# Minibinder edits against a Cyanophyceae anti-sigma factor antagonist

The target was an anti-sigma factor antagonist from Cyanophyceae.

Target sequence: MANTVEVIKLSGVFGGPQAQEFRQTISELVQGGTKALLLDCGNVTFIDSSGLGALVVALKTVRAGGGQLYLCNIPKQMMMLFELTSMDKVFQILKDAEEFFSLKLPPQQTSN

Starting binder sequence: SREEALQRIKRILIRLGEDVINQFYKAIDNGDMDEVIRLAKKVVREEGLDPKLLPAVLAAALEMWLDSD

Structure prediction before any mutation:
């Protein structure tokens, strides 16, 4: 069972196996009812093309489920790669988690 | 003009045909961004586009893919 609002903190190397596991996690959250999903990228130390691909697939998966996907705290190297690939025009990018929770989010099953 | 470049490139991709579009879609579905970039560079080169339009080709393919299904 997934919450209507979820935060995932990405960390370390985001590519290959991490990207595959991430895709599975997103699919499960969306099937479980998640409608607003924040990816906090602040601890990502490296991302490659398979990591970028996983993010694009996750965007479509979340949108197909009727939800919205947001990113925040994108490290400088990751943002440069986003700009080179036009991903910065495709994703909704927020400053941080505080901005995410300031949005008018769907009600959660258990509030904080 | 950025929107004009994007629309022009979408028309180019459509003119190139379903085989080219489906190569992009298959690569994106697999999360193979190296292949997506390779396909986009090929379009830039073969269609004689300004290399600065590479991000626009990527954006067009991604937007068309997002709107598919």
């Amino acid at each position: 069972m997934a919450n209507t609002v979820e935060v995932i903190k990405l960390s370390g190397v985001f590519g290959g196996p991490q990207a595959q596991e991430f895709r599975q996690t997103i699919s499960e959250l969306v099937q479980g009812g998640t409608k607003a999903l924040l990816l906090d990228c602040g601890n990502v130390t490296f991302i490659d093309s398979s990591g970028l691909g996983a993010l694009v697939v996750a965007l479509k998966t979340v949108r197909a489920g009727g939800g919205q996907l947001y990113l925040c705290n994108i490290p400088k190297q990751m943002m440069m790669l986003f700009e080179l690939t036009s991903m910065d025009k495709v994703f909704q990018i927020l400053k941080d988690a505080e901005e995410f929770f300031s949005l008018k989010l769907p009600p959660q099953q258990t509030s904080n | 003009s950025r929107e004009e470049a994007l629309q022009r490139i979408k028309r180019i991709l459509i003119r190139l045909g379903e085989d080219v579009i489906n190569q992009f879609y298959k690569a994106i579905d697999n999360g193979d961004m190296d292949e997506v970039i390779r396909l986009a560079k090929k379009v830039v080169r073969e269609e004689g586009l300004d290399p600065k339009l590479l991000p626009a080709v990527l954006a067009a393919a991604l937007e068309m893919w997002l709107d598919s299904d």

All structures and changes in binding were computed, and none was checked by experiment.

1. R2P + M33Y + L66D was predicted to bind far worse than the starting design, which remained the current lead. Binder R2 had rested against target K89, M33 against target S49, L52 and G53, and L66 against target L59 and K60. The variant could not be placed reliably, so its contacts were unknown. Proline may have disturbed the first helix, tyrosine may have crowded its site, or aspartate may have spoiled nonpolar packing.

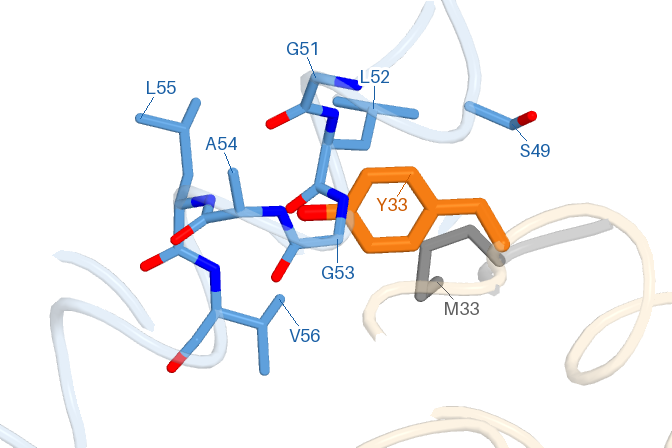
M33Y overlaid on the earlier pose, with the old side chain gray, the new one orange and target residues, including S49, L52 and G53, blue. Dashes in these pictures mark polar contacts in a single prediction; only those that persist from model to model count as bonds in the text.

2. W65E left predicted affinity about the same and was not kept. In the binder's fourth helix, W65 had lain against target V56 and K60, with a backbone hydrogen bond to K60. Glutamate lost that bond and the V56 contact, but stayed against K60 and formed a salt bridge with it. The charge pair plausibly made up for the lost aromatic surface.

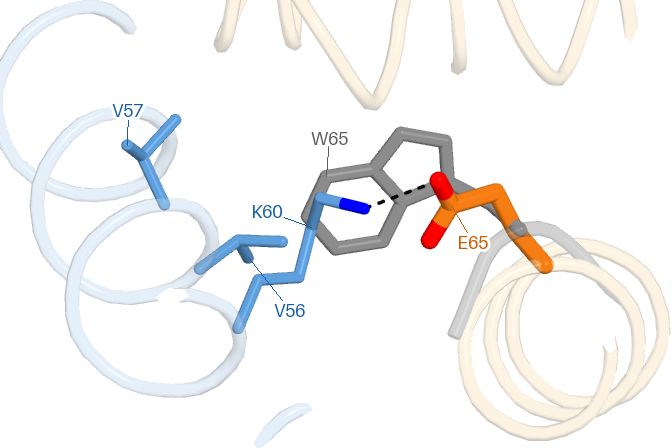
W65E beside target V56, V57 and K60.

3. With R2Y, predicted affinity rose, and this design became the current lead. Arginine in the binder's first helix had held a positive charge close to target K89. Tyrosine still touched that lysine, so relief of repulsion was a likely reason for the gain: a neutral ring can lie along a lysine's hydrocarbon stem without opposing its charge. Binder M33 also gained contact with target M87.

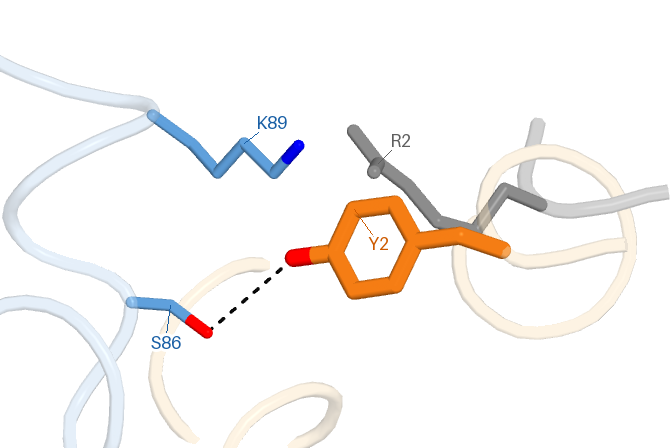
R2Y with target S86 and K89.

4. D34A was predicted to bind worse and was set aside. Aspartate in the binder's third helix had made a hydrogen bond to target S49, whereas alanine only grazed that serine. A methyl group cannot accept a hydrogen bond as a carboxylate can, which probably accounted for the loss.

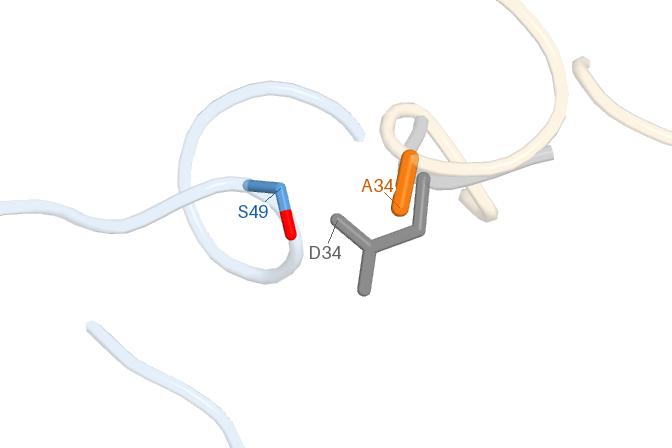
D34A next to target S49.

5. L58I made no appreciable difference to predicted affinity, so the current lead stood. From the binder's fourth helix, leucine and isoleucine both sat against target T85. The two are equally large and differ in where they branch, a difference this contact appeared to tolerate.

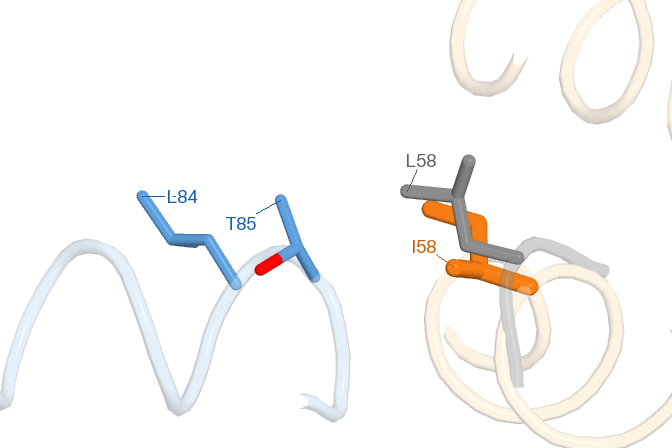
L58I with target L84 and T85.

6. Predicted affinity increased greatly with D29A + A56T + L58I, and all three edits were carried forward. In the binder's second helix, D29 had lightly touched target V57 and K60; alanine lightly touched target R23 and V57. Binder position 56 still only brushed target S86, and position 58 still met target T85. Elsewhere, binder W65 gained target V57, while binder M33 lost target M87. Since L58I alone had been neutral, the gain presumably involved the other edits or the combination. These modest contact changes did not explain its size.

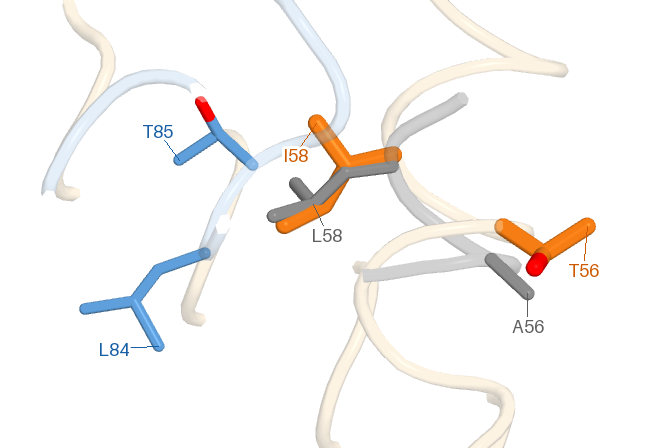
L58I and A56T, shown with target L84 and T85.

7. D34E + W65F + D69N caused a large fall in predicted affinity and was dropped. The longer E34 touched target S49 but lacked the hydrogen bond. The smaller ring of F65 kept its contacts with target V56 and K60 but lost V57. At the binder's tail, D69 by then only grazed target K60, and asparagine made no lasting contact. Binder I28 gained target V56. Given the result of D34A, the missing hydrogen bond probably contributed, although its share could not be separated.

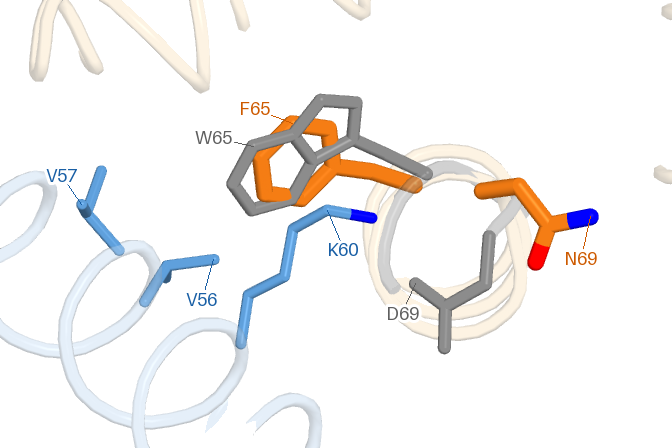
W65F and D69N with target V56, V57 and K60.

8. The design carrying D34I + W65Q + D69W was predicted to bind far worse, leaving the current lead in place. No dependable model of the complex emerged. Isoleucine could not have supplied the side-chain hydrogen bond from binder D34 to target S49, and glutamine offered less nonpolar surface than W65 had spread over target V56, V57 and K60. Either may have mattered, as may a bulky tryptophan at the tail, where D69 had only skimmed target K60.

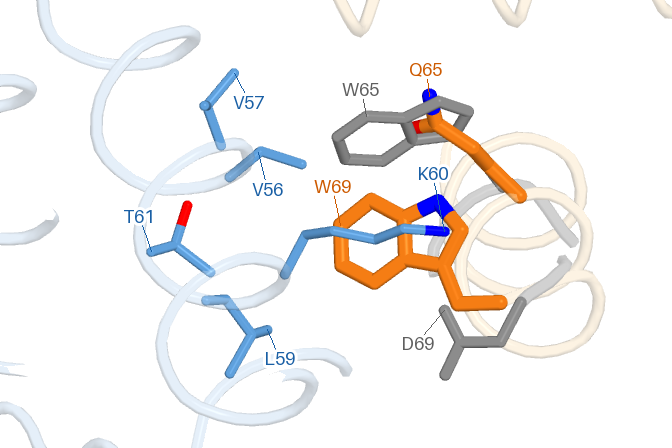
W65Q and D69W laid onto the earlier pose, with target residues including V56, V57 and K60.

9. After G31T, predicted affinity was essentially unchanged, and the edit was not retained. Glycine in this binder loop had made only glancing contact with target R23, S49, S50, G53 and V57. Threonine settled against target R23, G53, A54 and V57, and binder D34 added packing against target S49. The extra contact brought no evident benefit, perhaps because it was offset by strain in a loop suited to glycine's flexibility.

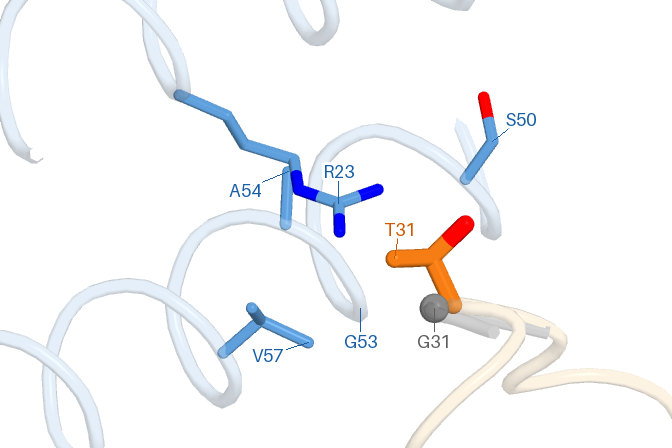
G31T among target R23, S50, G53, A54 and V57.

10. Predicted affinity fell steeply with A29V + L62R + L66Y, and the design was discarded. Binder A29 had lain at the edge of target R23 and V57, L62 against target V56, and L66 against target L59 and K60. The variant's position was too uncertain to assign new contacts. Arginine may have brought a charge onto a nonpolar patch, and the larger valine and tyrosine may have fitted poorly, but no single edit could be blamed.

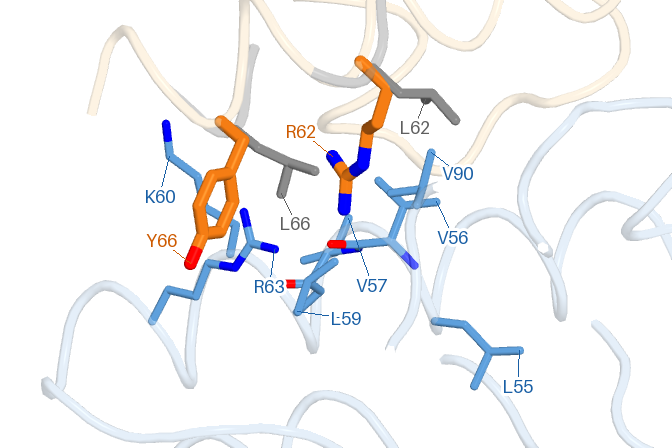
L66Y and L62R superimposed on the earlier pose, with target residues including V56, L59, K60 and V90.

11. K52R + I58V + L62V was predicted to bind better and became the current lead. All three edits lay in the binder's fourth helix. Neither lysine nor arginine at position 52 held a steady target contact. V58 kept the contact with target T85, while V62 met target M87 where leucine had met V56. Binder P55 exchanged its backbone hydrogen bond to target S86 for packing against target T85 and S86. The smaller side chains may have let the helix settle differently, though none of these edits was tested alone.

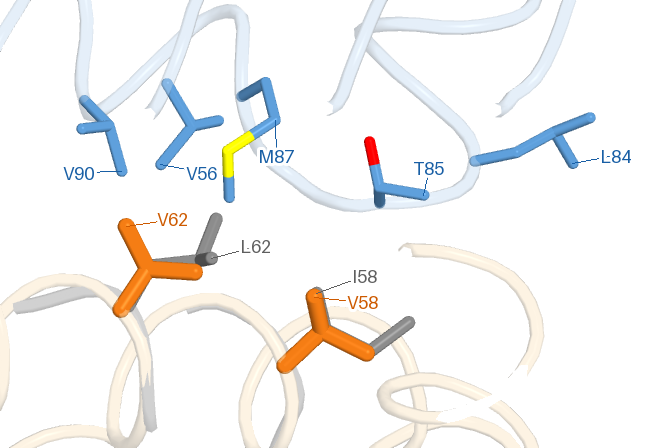
L62V and I58V with target V56, L84, T85, M87 and V90.

12. For G31W + V62A + W65V, predicted affinity decreased sharply, and none of the edits was kept. Binder G31 had sat near target R23, G53 and their neighbors, V62 against target M87, and W65 across target V56, V57 and K60. The modelling gave no trustworthy arrangement for the variant. Tryptophan may have been too large for a loop site that had accepted threonine, while alanine and valine probably removed useful nonpolar surface.

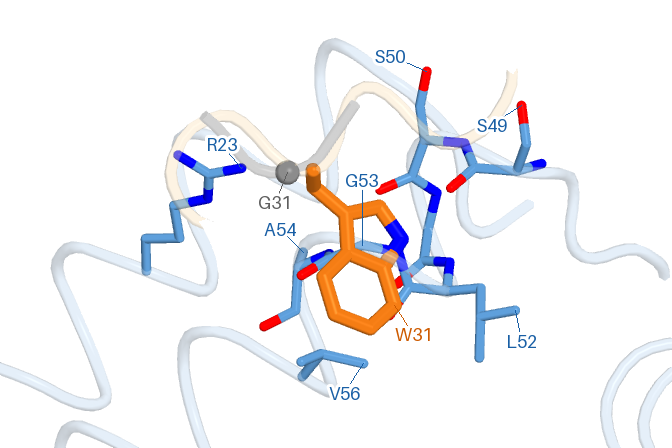
G31W placed on the earlier pose, with target residues including R23, S49, S50 and G53.

13. Y2K + M33Y + E63A was predicted to bind much worse, so the current lead stayed. Lysine put a positive charge back beside target K89. Y33 touched target L52, G53 and V56 but lost S49, and A63 gave up faint contacts with target K89 and V90. Binder V62 gained target V90, while binder I37 and P55 lost packing against target T85 and S86, respectively. Renewed repulsion would agree with the result of R2Y, but the other edits may also have contributed.

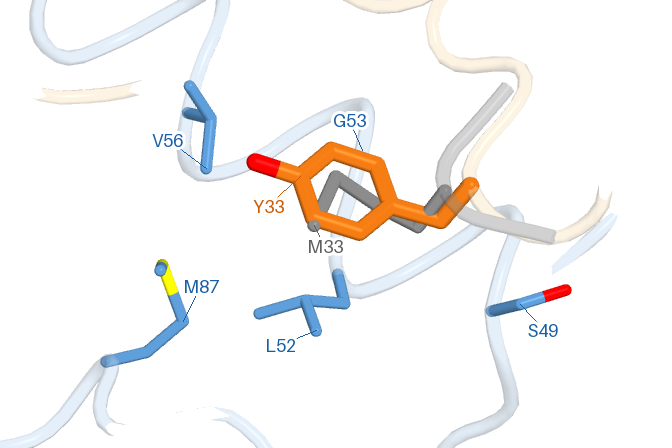
M33Y with target S49, L52, G53, V56 and M87.

14. I37V was predicted to bind about as well as the current lead and was not adopted. Isoleucine in the binder's third helix had pressed against target T85; valine, one carbon smaller, scarcely reached it. Binder M33 also lost its packing against target S49. Neither contact therefore seemed essential in this design.

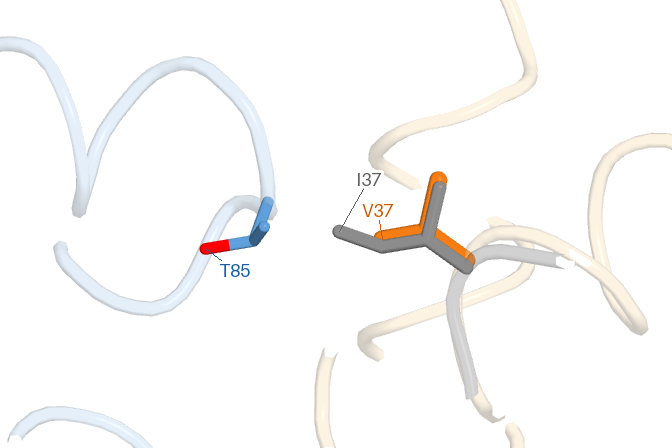
I37V beside target T85.

15. Predicted affinity held roughly level with M33F + V58L + A59G, and the current lead was retained. F33 kept methionine's contacts with target S49, L52 and G53 and added T85 and M87. L58 stayed against target T85, and G59, like alanine, only skimmed the target. Binder Y2 gained target S86 and binder V62 gained target V90, but binder I37 lost target T85. Binder P55 traded its packing on target T85 and S86 for a backbone hydrogen bond to S86. These gains and losses may have cancelled.

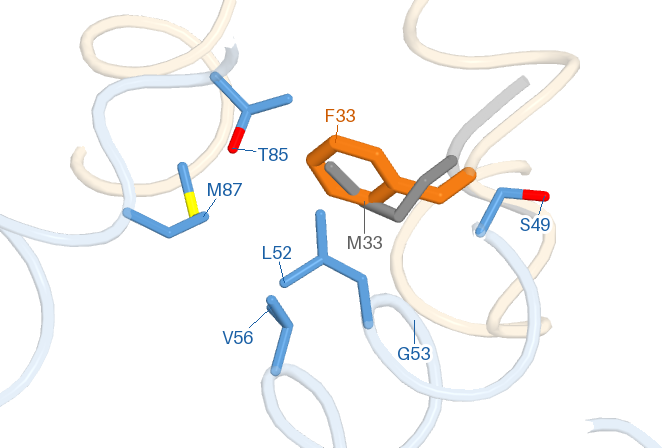
M33F with target S49, L52, G53, V56, T85 and M87.

16. With G31E + M33L + E63R, predicted affinity decreased, and the edits were left behind. E31 lay against target R23, G53, A54 and V57 and formed a salt bridge with R23. Binder R63 made a hydrogen bond to the backbone of target K89, a residue glutamate had hardly touched. L33 kept target S49 and L52 but lost G53. The added polar contacts did not explain the decline. Possible costs included a poorer fit of branched leucine, partial burial of E31 and a positive charge near target K89.

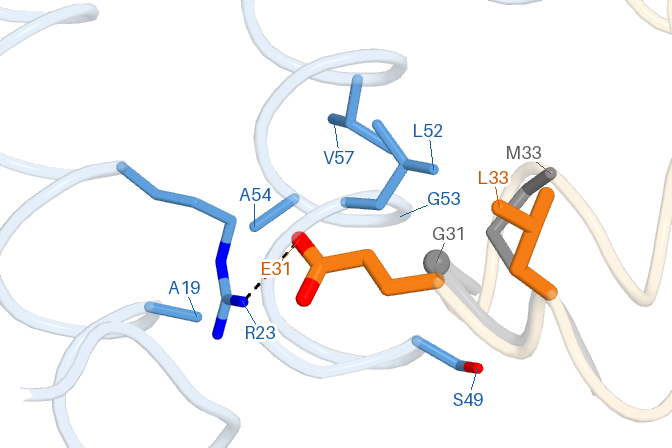
G31E and M33L with target residues including R23, S49, L52, G53 and V57.

The best design overall was design 11, which was predicted to bind far better than the start and had a confidently modelled interface. It differed from the starting binder by R2Y + D29A + K52R + A56T + L58V + L62V.

Final binder sequence: SYEEALQRIKRILIRLGEDVINQFYKAIANGDMDEVIRLAKKVVREEGLDPRLLPTVVAAAVEMWLDSD

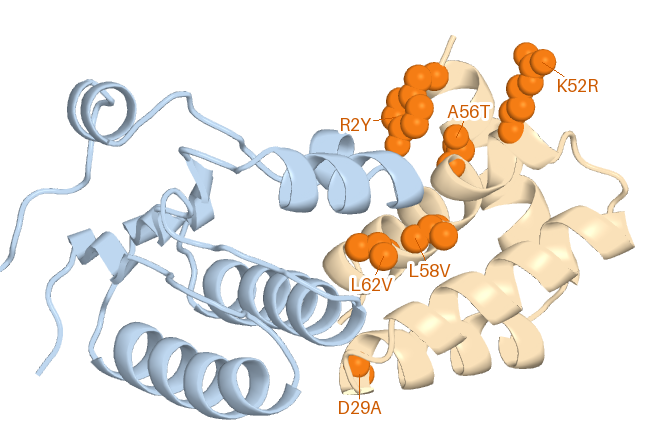
The final complex, with the target pale blue, the binder pale orange and side chains that differ from the start as orange spheres.

The predictions favored a largely nonpolar interface carried by the binder's third and fourth helices. Binder M33 covered target S49, L52 and G53, and phenylalanine was tolerated there in one combination. Binder P55, V58 and V62 met the target stretch from L84 to M87, with leucine, isoleucine or valine all acceptable at position 58. Binder W65 and L66 together covered target V56, V57, L59 and K60, and binder S68 added a backbone hydrogen bond to that lysine. Binder position 65 suited a large aromatic ring, although a glutamate paired with target K60 did about as well in the starting design.

The clearest single-edit preferences on the binder were for a hydrogen-bonding aspartate at position 34, facing target S49, and a neutral tyrosine at position 2, facing target K89. Binder A29 and T56 belonged to the largest predicted gain, though their roles remained unresolved. The predictions argued against positive charge near target K89 and against losing the hydrogen bond to target S49. Less directly, since the evidence came from combined edits, they disfavored tyrosine at binder position 33 and charged side chains at 62 and 66. Enlarging binder G31 to add contacts never gave a design with higher predicted affinity.